# Designing a minibinder against acyl carrier protein

How does a protein grip a surface that is both charged and greasy? On bacterial acyl carrier protein, our target, aspartates and glutamates surround exposed hydrophobic side chains. Covering the hydrophobic groups releases water favorably, but burying a carboxylate without a partner is costly.

The structures and effects described here are model predictions, plausible but untested by experiment.

Target sequence: MESLRELKDRIRTLVAEQLGLDVAEVDPEANILDDLGADSLDVVELVMILEDEFDIEVPDEAAEAMRTIADFERYVAKQVA

Starting binder: PSPEKRERRRRFYEQFDRLKALRRQLQALGLDLPPELGRSLKKFRSRDPALGEEAVAEWAAFVERAKRQ

This is the structural model for those sequences.
Amino acid sequence: MESLRELKDRIRTLVAEQLGLDVAEVDPEANILDDLGADSLDVVELVMILEDEFDIEVPDEAAEAMRTIADFERYVAKQVA
Amino acid sequence: PSPEKRERRRRFYEQFDRLKALRRQLQALGLDLPPELGRSLKKFRSRDPALGEEAVAEWAAFVERAKRQ
Repeated sequence: MESLRELKDRIRTLVAEQLGLDVAEVDPEANILDDLGADSLDVVELVMILEDEFDIEVPDEAAEAMRTIADFERYVAKQVA
Repeated sequence: PSPEKRERRRRFYEQFDRLKALRRQLQALGLDLPPELGRSLKKFRSRDPALGEEAVAEWAAFVERAKRQ
């Protein structure tokens, strides 16, 4: 139904909104903590928002392993497939 | 979403705003979020408002101790 491109666009838009960035500033290969100025509190909030938006669960272990927006994109795509 | 789900989300964001305020106080002291508060962050993931209040209290106590040093 939703294409991979559409899924990535939705995730990047959500990330930009939550971190106060323009979508153009959201490089999917950037490290969310190191490069985008997020901290562990921001990551917890982002995970919760993605869980609600896509109606999925992100276990603590998966959340701790994901470092880039591309990691989140792959995880969400896998869960909704 | 249901009115109940929207209300729980609203309550979590209220607790998050309180934690963000505490984070700003740590930043004013030149401190990053310490690892020992990581367990309290897991309480927010439970989505239990009582555990969320425990997390806020733990962070507030840490900030108070940091101010005295």

The binder has 69 residues in a three-helix fold. Each round mutates the running best, initially this starting design.

## Round 1: leucine 19 to tyrosine, arginine 45 to leucine

The predicted outcome is a large loss of binding. Originally, Leu19 in binder helix 1 touches target Leu41, while Arg45 in helix 2 pairs with target Asp60 and hydrogen-bonds to the target's Val58 backbone. Leucine can make neither polar interaction, but the variant has no reliable pose to inspect.

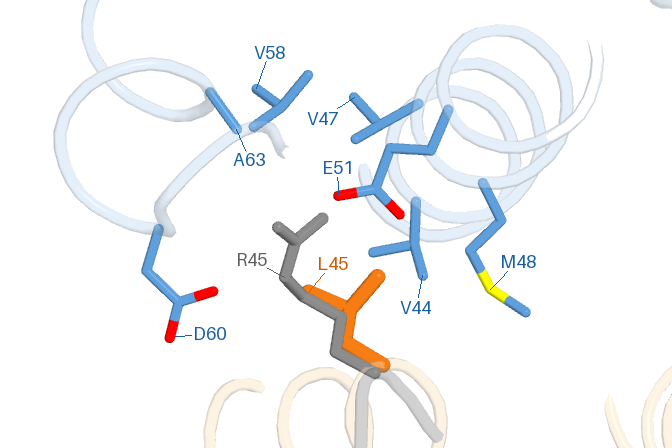
Arginine 45 to leucine, overlaid on the earlier pose near target Val44, Val58 and Asp60, with the old side chain gray, the new one orange and target residues blue. The close-ups each come from a single predicted structure, whose polar contacts are dashed; only those that persist from model to model count as bonds in the text.

## Round 2: lysine 20 to phenylalanine, arginine 23 to tyrosine

The short version: much worse predicted binding. In helix 1, Lys20 forms a salt bridge with target Glu45, and Arg23 with target Asp39 and Asp42. Uncharged rings cannot replace these, and the model finds no convincing placement.

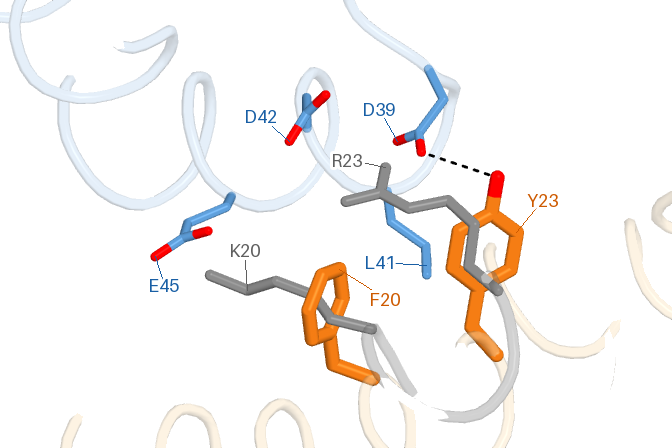
Lysine 20 to phenylalanine and arginine 23 to tyrosine, with target Asp39, Leu41, Asp42 and Glu45.

## Round 3: leucine 19 to phenylalanine, arginine 23 to asparagine

These mutations leave a binder predicted to be weaker. Both new side chains still touch target Leu41, but Asn23 loses arginine's contacts with target Asp39 and Asp42, perhaps for lack of reach. Binder Asp17 also approaches the like-charged target Glu45.

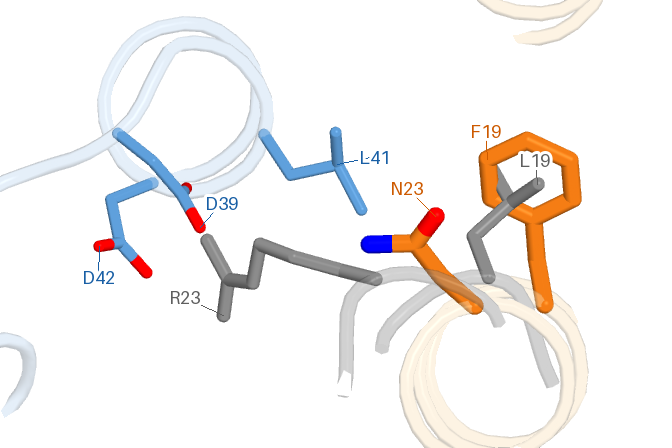
Leucine 19 to phenylalanine and arginine 23 to asparagine, with target Asp39, Leu41 and Asp42.

## Round 4: arginine 23 to threonine, arginine 45 to tyrosine

Modelled binding deteriorates sharply. The mutations remove the binder's charged partners for target Asp39, Asp42 and Asp60 together. No trustworthy pose emerges, and we cannot apportion the loss.

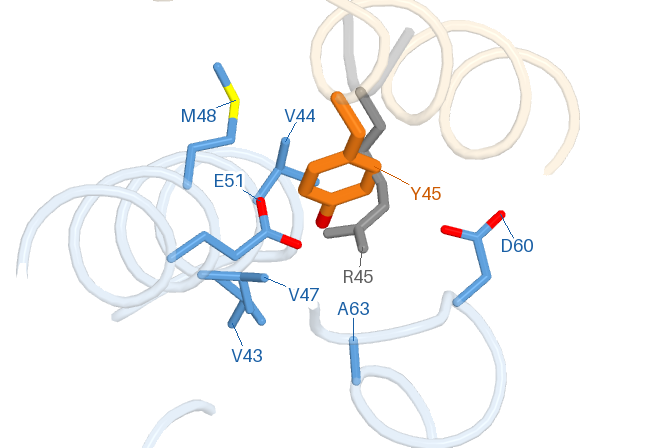
Arginine 45 to tyrosine, overlaid on the earlier pose near target Val44, Val47 and Asp60.

## Round 5: lysine 5 to arginine, phenylalanine 12 to glutamine, arginine 23 to glutamine

This variant is predicted to bind more tightly than the running best. All three positions lie in helix 1. Arg5 reaches target Asp55, where lysine had no steady contact, while Gln12 gives up phenylalanine's packing on target Met48. Gln23 trades salt bridges for a hydrogen bond to target Asp39, and binder Arg9 gains a salt bridge with target Glu51. No mutation earns sole credit, and all three carry forward.

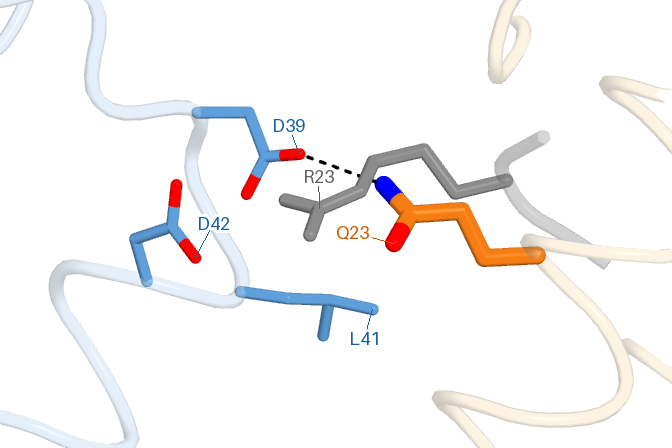
Arginine 23 to glutamine, with target Asp39, Leu41 and Asp42.

## Round 6: phenylalanine 16 to methionine, phenylalanine 44 to tyrosine, arginine 47 to asparagine

The outcome is a large drop in predicted binding. In helix 1, Phe16 spans target Leu41, Val44, Glu45 and Met48; methionine misses Met48. Tyr44 in helix 2 preserves packing on target Val44 and Met48, though it brings a hydroxyl to a greasy patch. In the following loop, Asn47 loses arginine's links to target Glu51 and Val58.

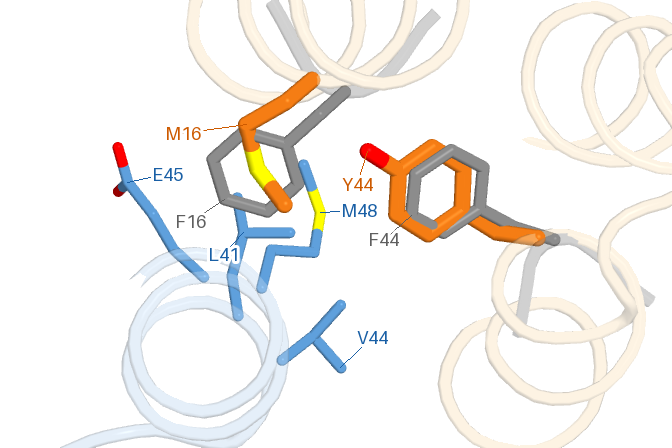
Phenylalanine 16 to methionine and phenylalanine 44 to tyrosine, with target Leu41, Val44, Glu45 and Met48.

## Round 7: glycine 38 to isoleucine

In brief: better expected binding. Glycine makes no steady contact, and Ile38 only grazes target Ser40, hardly enough to explain the gain. Replacing flexible glycine may stabilize helix 2. Elsewhere, binder Lys20 pairs with target Glu45 again, and Arg9 hydrogen-bonds to the target's Met48 backbone. We keep Ile38.

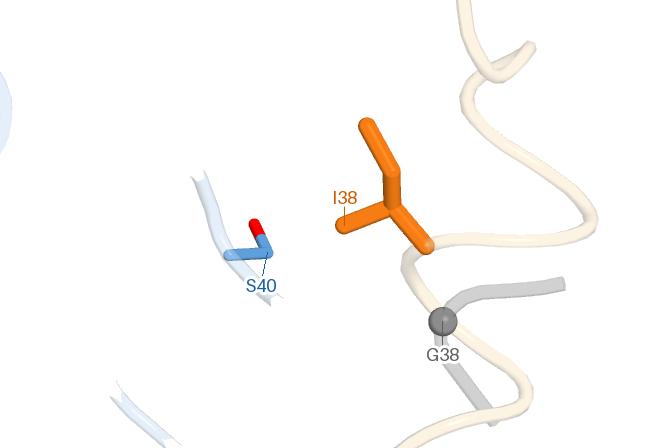
Glycine 38 to isoleucine, beside target Ser40.

## Round 8: tryptophan 59 to phenylalanine

This mutation leaves a binder predicted to be about equally good. Either ring packs from helix 3 against target Leu41, suggesting that tryptophan's extra bulk is unnecessary. The running best keeps Trp59.

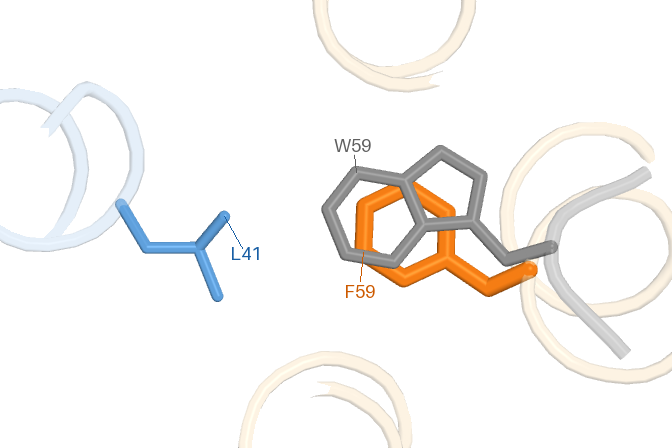
Tryptophan 59 to phenylalanine, beside target Leu41.

## Round 9: tyrosine 13 to isoleucine, arginine 45 to histidine

Computed binding worsens greatly. Ile13 in helix 1 still touches target Met48 but lacks tyrosine's hydrogen bond to target Asp52. His45, shorter and mostly neutral, hydrogen-bonds to target Asp60 but loses packing on target Val44 and salt bridges to Asp60 and Glu64.

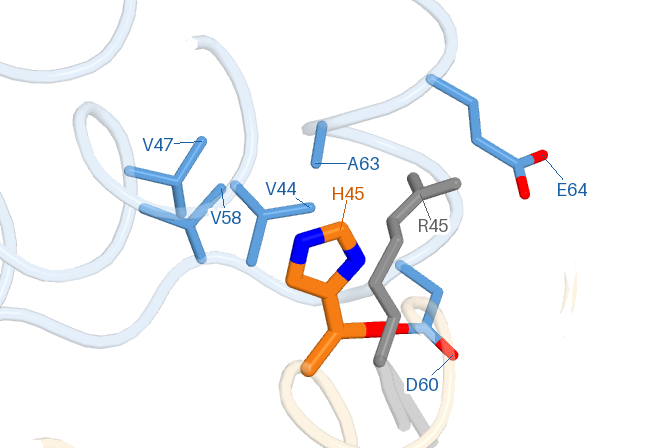
Arginine 45 to histidine, with target Val44, Asp60 and Glu64.

## Round 10: leucine 41 to isoleucine, arginine 47 to lysine

The variant is expected to bind more loosely than the running best. The binder's Leu41, in helix 2, touches target Ser40, Leu41 and Val44; isoleucine, branching nearer the backbone, keeps only target Leu41. Lys47 retains the salt bridge to target Glu51 but drops the hydrogen bond to the target's Val58 backbone.

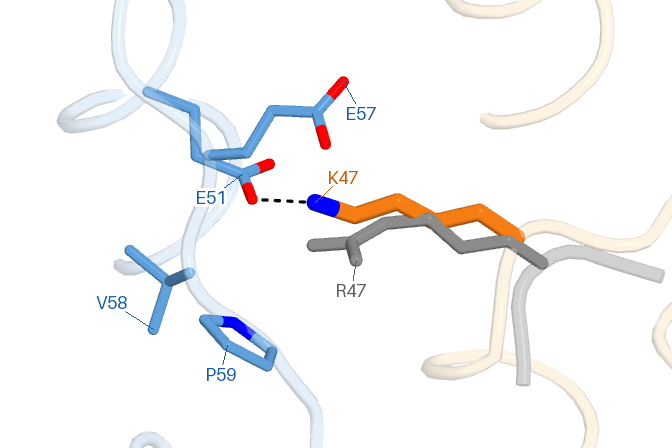
Arginine 47 to lysine, with target Glu51 and Val58.

## Round 11: phenylalanine 16 to asparagine, glutamine 23 to methionine

The predicted result is a major loss of binding. Asn16 hydrogen-bonds to the target's Leu41 backbone and touches target Met48, but no longer covers target Val44 or Glu45. Met23 rests against target Asp39 without glutamine's hydrogen bond. Each mutation plausibly mismatches its surroundings.

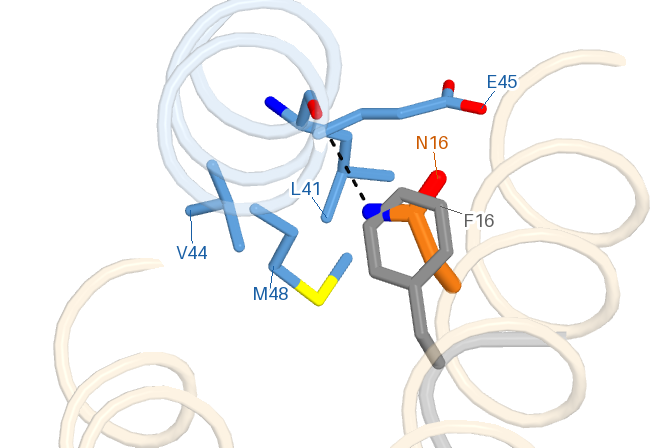
Phenylalanine 16 to asparagine, with target Leu41, Val44, Glu45 and Met48.

## Round 12: arginine 5 to glycine, leucine 19 to phenylalanine, arginine 47 to isoleucine

In short: far worse modelled binding. Salt bridges from Arg5 to target Glu57 and from Arg47 to target Glu51 become impossible, and position 19, which only brushes target Leu41, grows bulkier. Glycine may also loosen helix 1, but the pose is too uncertain to tell.

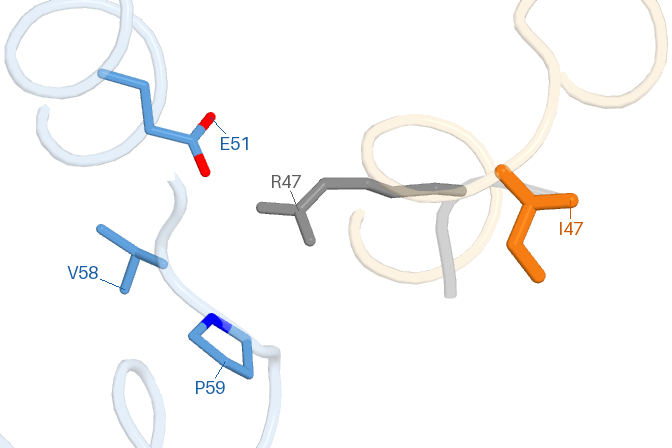
Arginine 47 to isoleucine, with target Glu51, Val58 and Pro59.

## Round 13: arginine 9 to glutamine, phenylalanine 44 to histidine

These changes leave a much weaker predicted binder. From helix 1, Arg9 engages target Met48, Glu51 and Asp52, whereas neutral Gln9 scarcely reaches Asp52. The more polar His44 keeps target Met48 but loses target Val44. Charge pairing and hydrophobic cover diminish together.

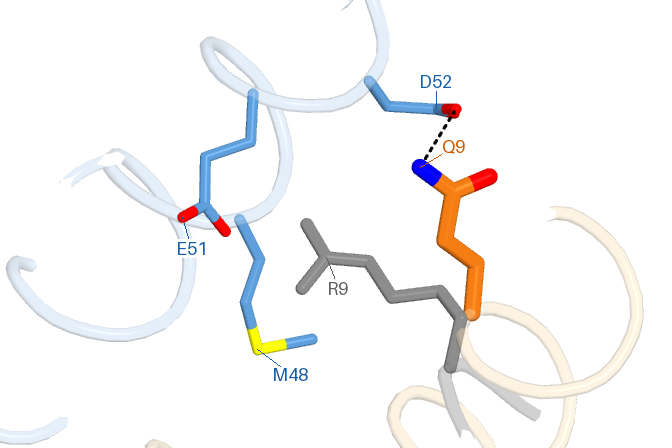
Arginine 9 to glutamine, with target Met48, Glu51 and Asp52.

## Round 14: tyrosine 13 to arginine, arginine 47 to glycine

Predicted binding improves. Arg13 exchanges tyrosine's hydrogen bond to target Asp52 for a salt bridge with target Glu45, while still packing on target Met48. Binder Arg9 shifts to pair with target Asp55. Gly47 makes no steady contact, so arginine's links there are dispensable in this setting. Arg13 is the plausible contributor, but it is not tested alone. Both mutations carry forward.

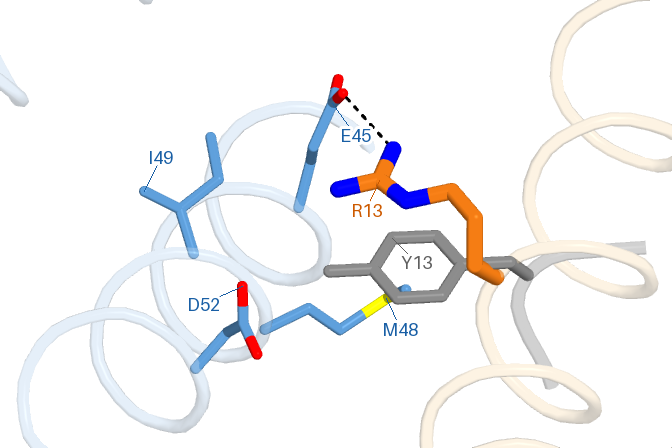
Tyrosine 13 to arginine, with target Glu45, Met48 and Asp52.

## Round 15: arginine 8 to leucine, leucine 41 to arginine, lysine 42 to glutamine

This variant is predicted to bind far more loosely than the running best, and the model cannot place it reliably. The mutations remove salt bridges from Arg8 in helix 1 to target Glu57, and from Lys42 in helix 2 to target Asp60 and Glu64. Arg41 also puts charge where leucine meets the target's hydrophobic Leu41.

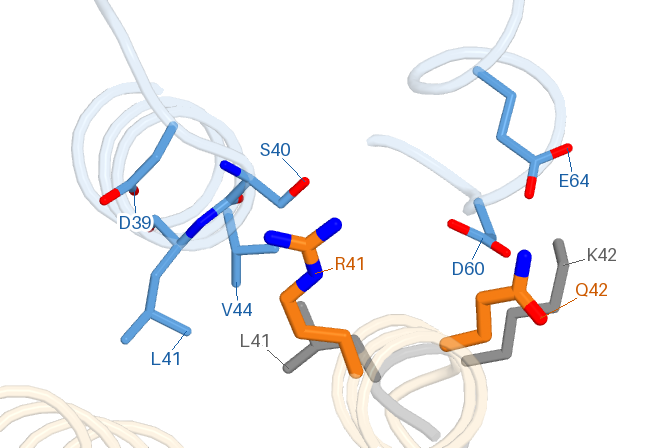
Leucine 41 to arginine and lysine 42 to glutamine, overlaid on the earlier pose near target Leu41, Val44, Asp60 and Glu64.

## Round 16: proline 1 to alanine, arginine 8 to serine, glutamine 23 to glutamate

The outcome is no real change in predicted binding. At the binder's tip, Ala1 replaces packing on target Asp55 with a backbone hydrogen bond. Ser8 loses target Glu57, and Glu23 brings like charge near target Asp39 while still touching target Leu41. Binder Gln12 now touches target Met48. Gains may offset losses, and the running best stands.

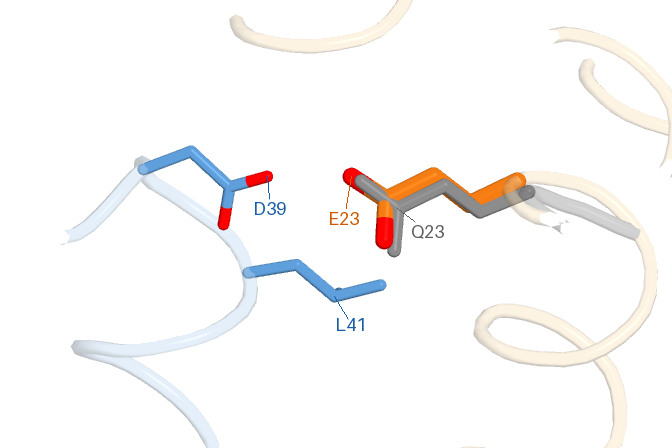
Glutamine 23 to glutamate, with target Asp39 and Leu41.

## Round 17: phenylalanine 16 to methionine, leucine 19 to valine, arginine 45 to tyrosine

The short version: much poorer computed binding. Met16 loses contact with target Glu45, and Val19, like leucine, only skims target Leu41. Tyr45 extends its packing to target Val47 and Ala63 but forfeits the salt bridge to target Asp60. Broader contact here evidently fails to rescue the combination.

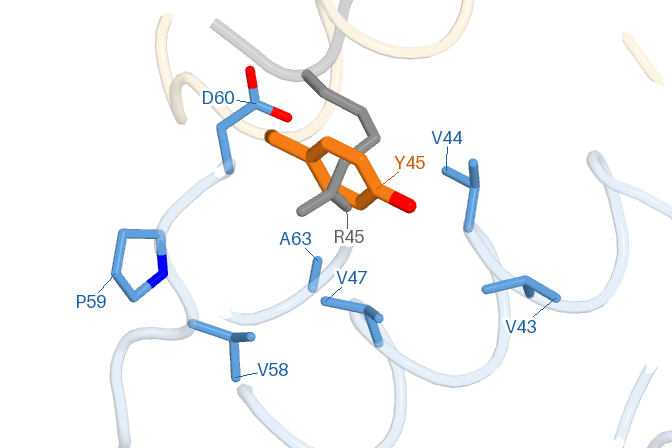
Arginine 45 to tyrosine, with target Val44, Val47, Asp60 and Ala63.

## What this target wants from a binder

The best design comes from round 14 and carries Arg5, Gln12, Arg13, Gln23, Ile38 and Gly47. It is predicted to bind far better than the start, with a confidently modelled interface.

Final binder: PSPERRERRRRQREQFDRLKALQRQLQALGLDLPPELIRSLKKFRSGDPALGEEAVAEWAAFVERAKRQ

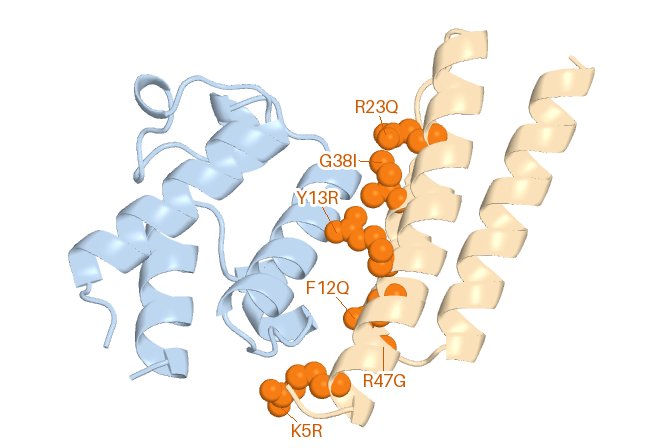
The whole final complex, with the target pale blue, the binder pale orange and side chains that differ from the start as orange spheres.

The predictions favor a hydrophobic center. Binder Phe16, Leu41, Phe44 and Trp59 together cover target Leu41, Val44 and Met48, and phenylalanine serves about equally well at position 59.

Around this center, they favor long, positive side chains. Binder Arg5 and Arg9 meet the target's Glu51 to Glu57 stretch, Arg13 pairs with target Glu45, and Lys20 with target Asp42. Binder Lys42 and Arg45 share target Asp60, and Lys42 also reaches target Glu64. Positive charge is not required everywhere: glutamine suits binder position 23, and positions 8 and 47 can lose arginine in some combinations. At position 38, isoleucine is favored over glycine.

The predictions discourage replacing binder Phe16, Leu19, Leu41, Phe44 or Arg45, especially by making the center polar or removing the charge facing target Asp60. Every variant altered at these positions fares worse, though each carries other mutations, so these warnings remain inferences.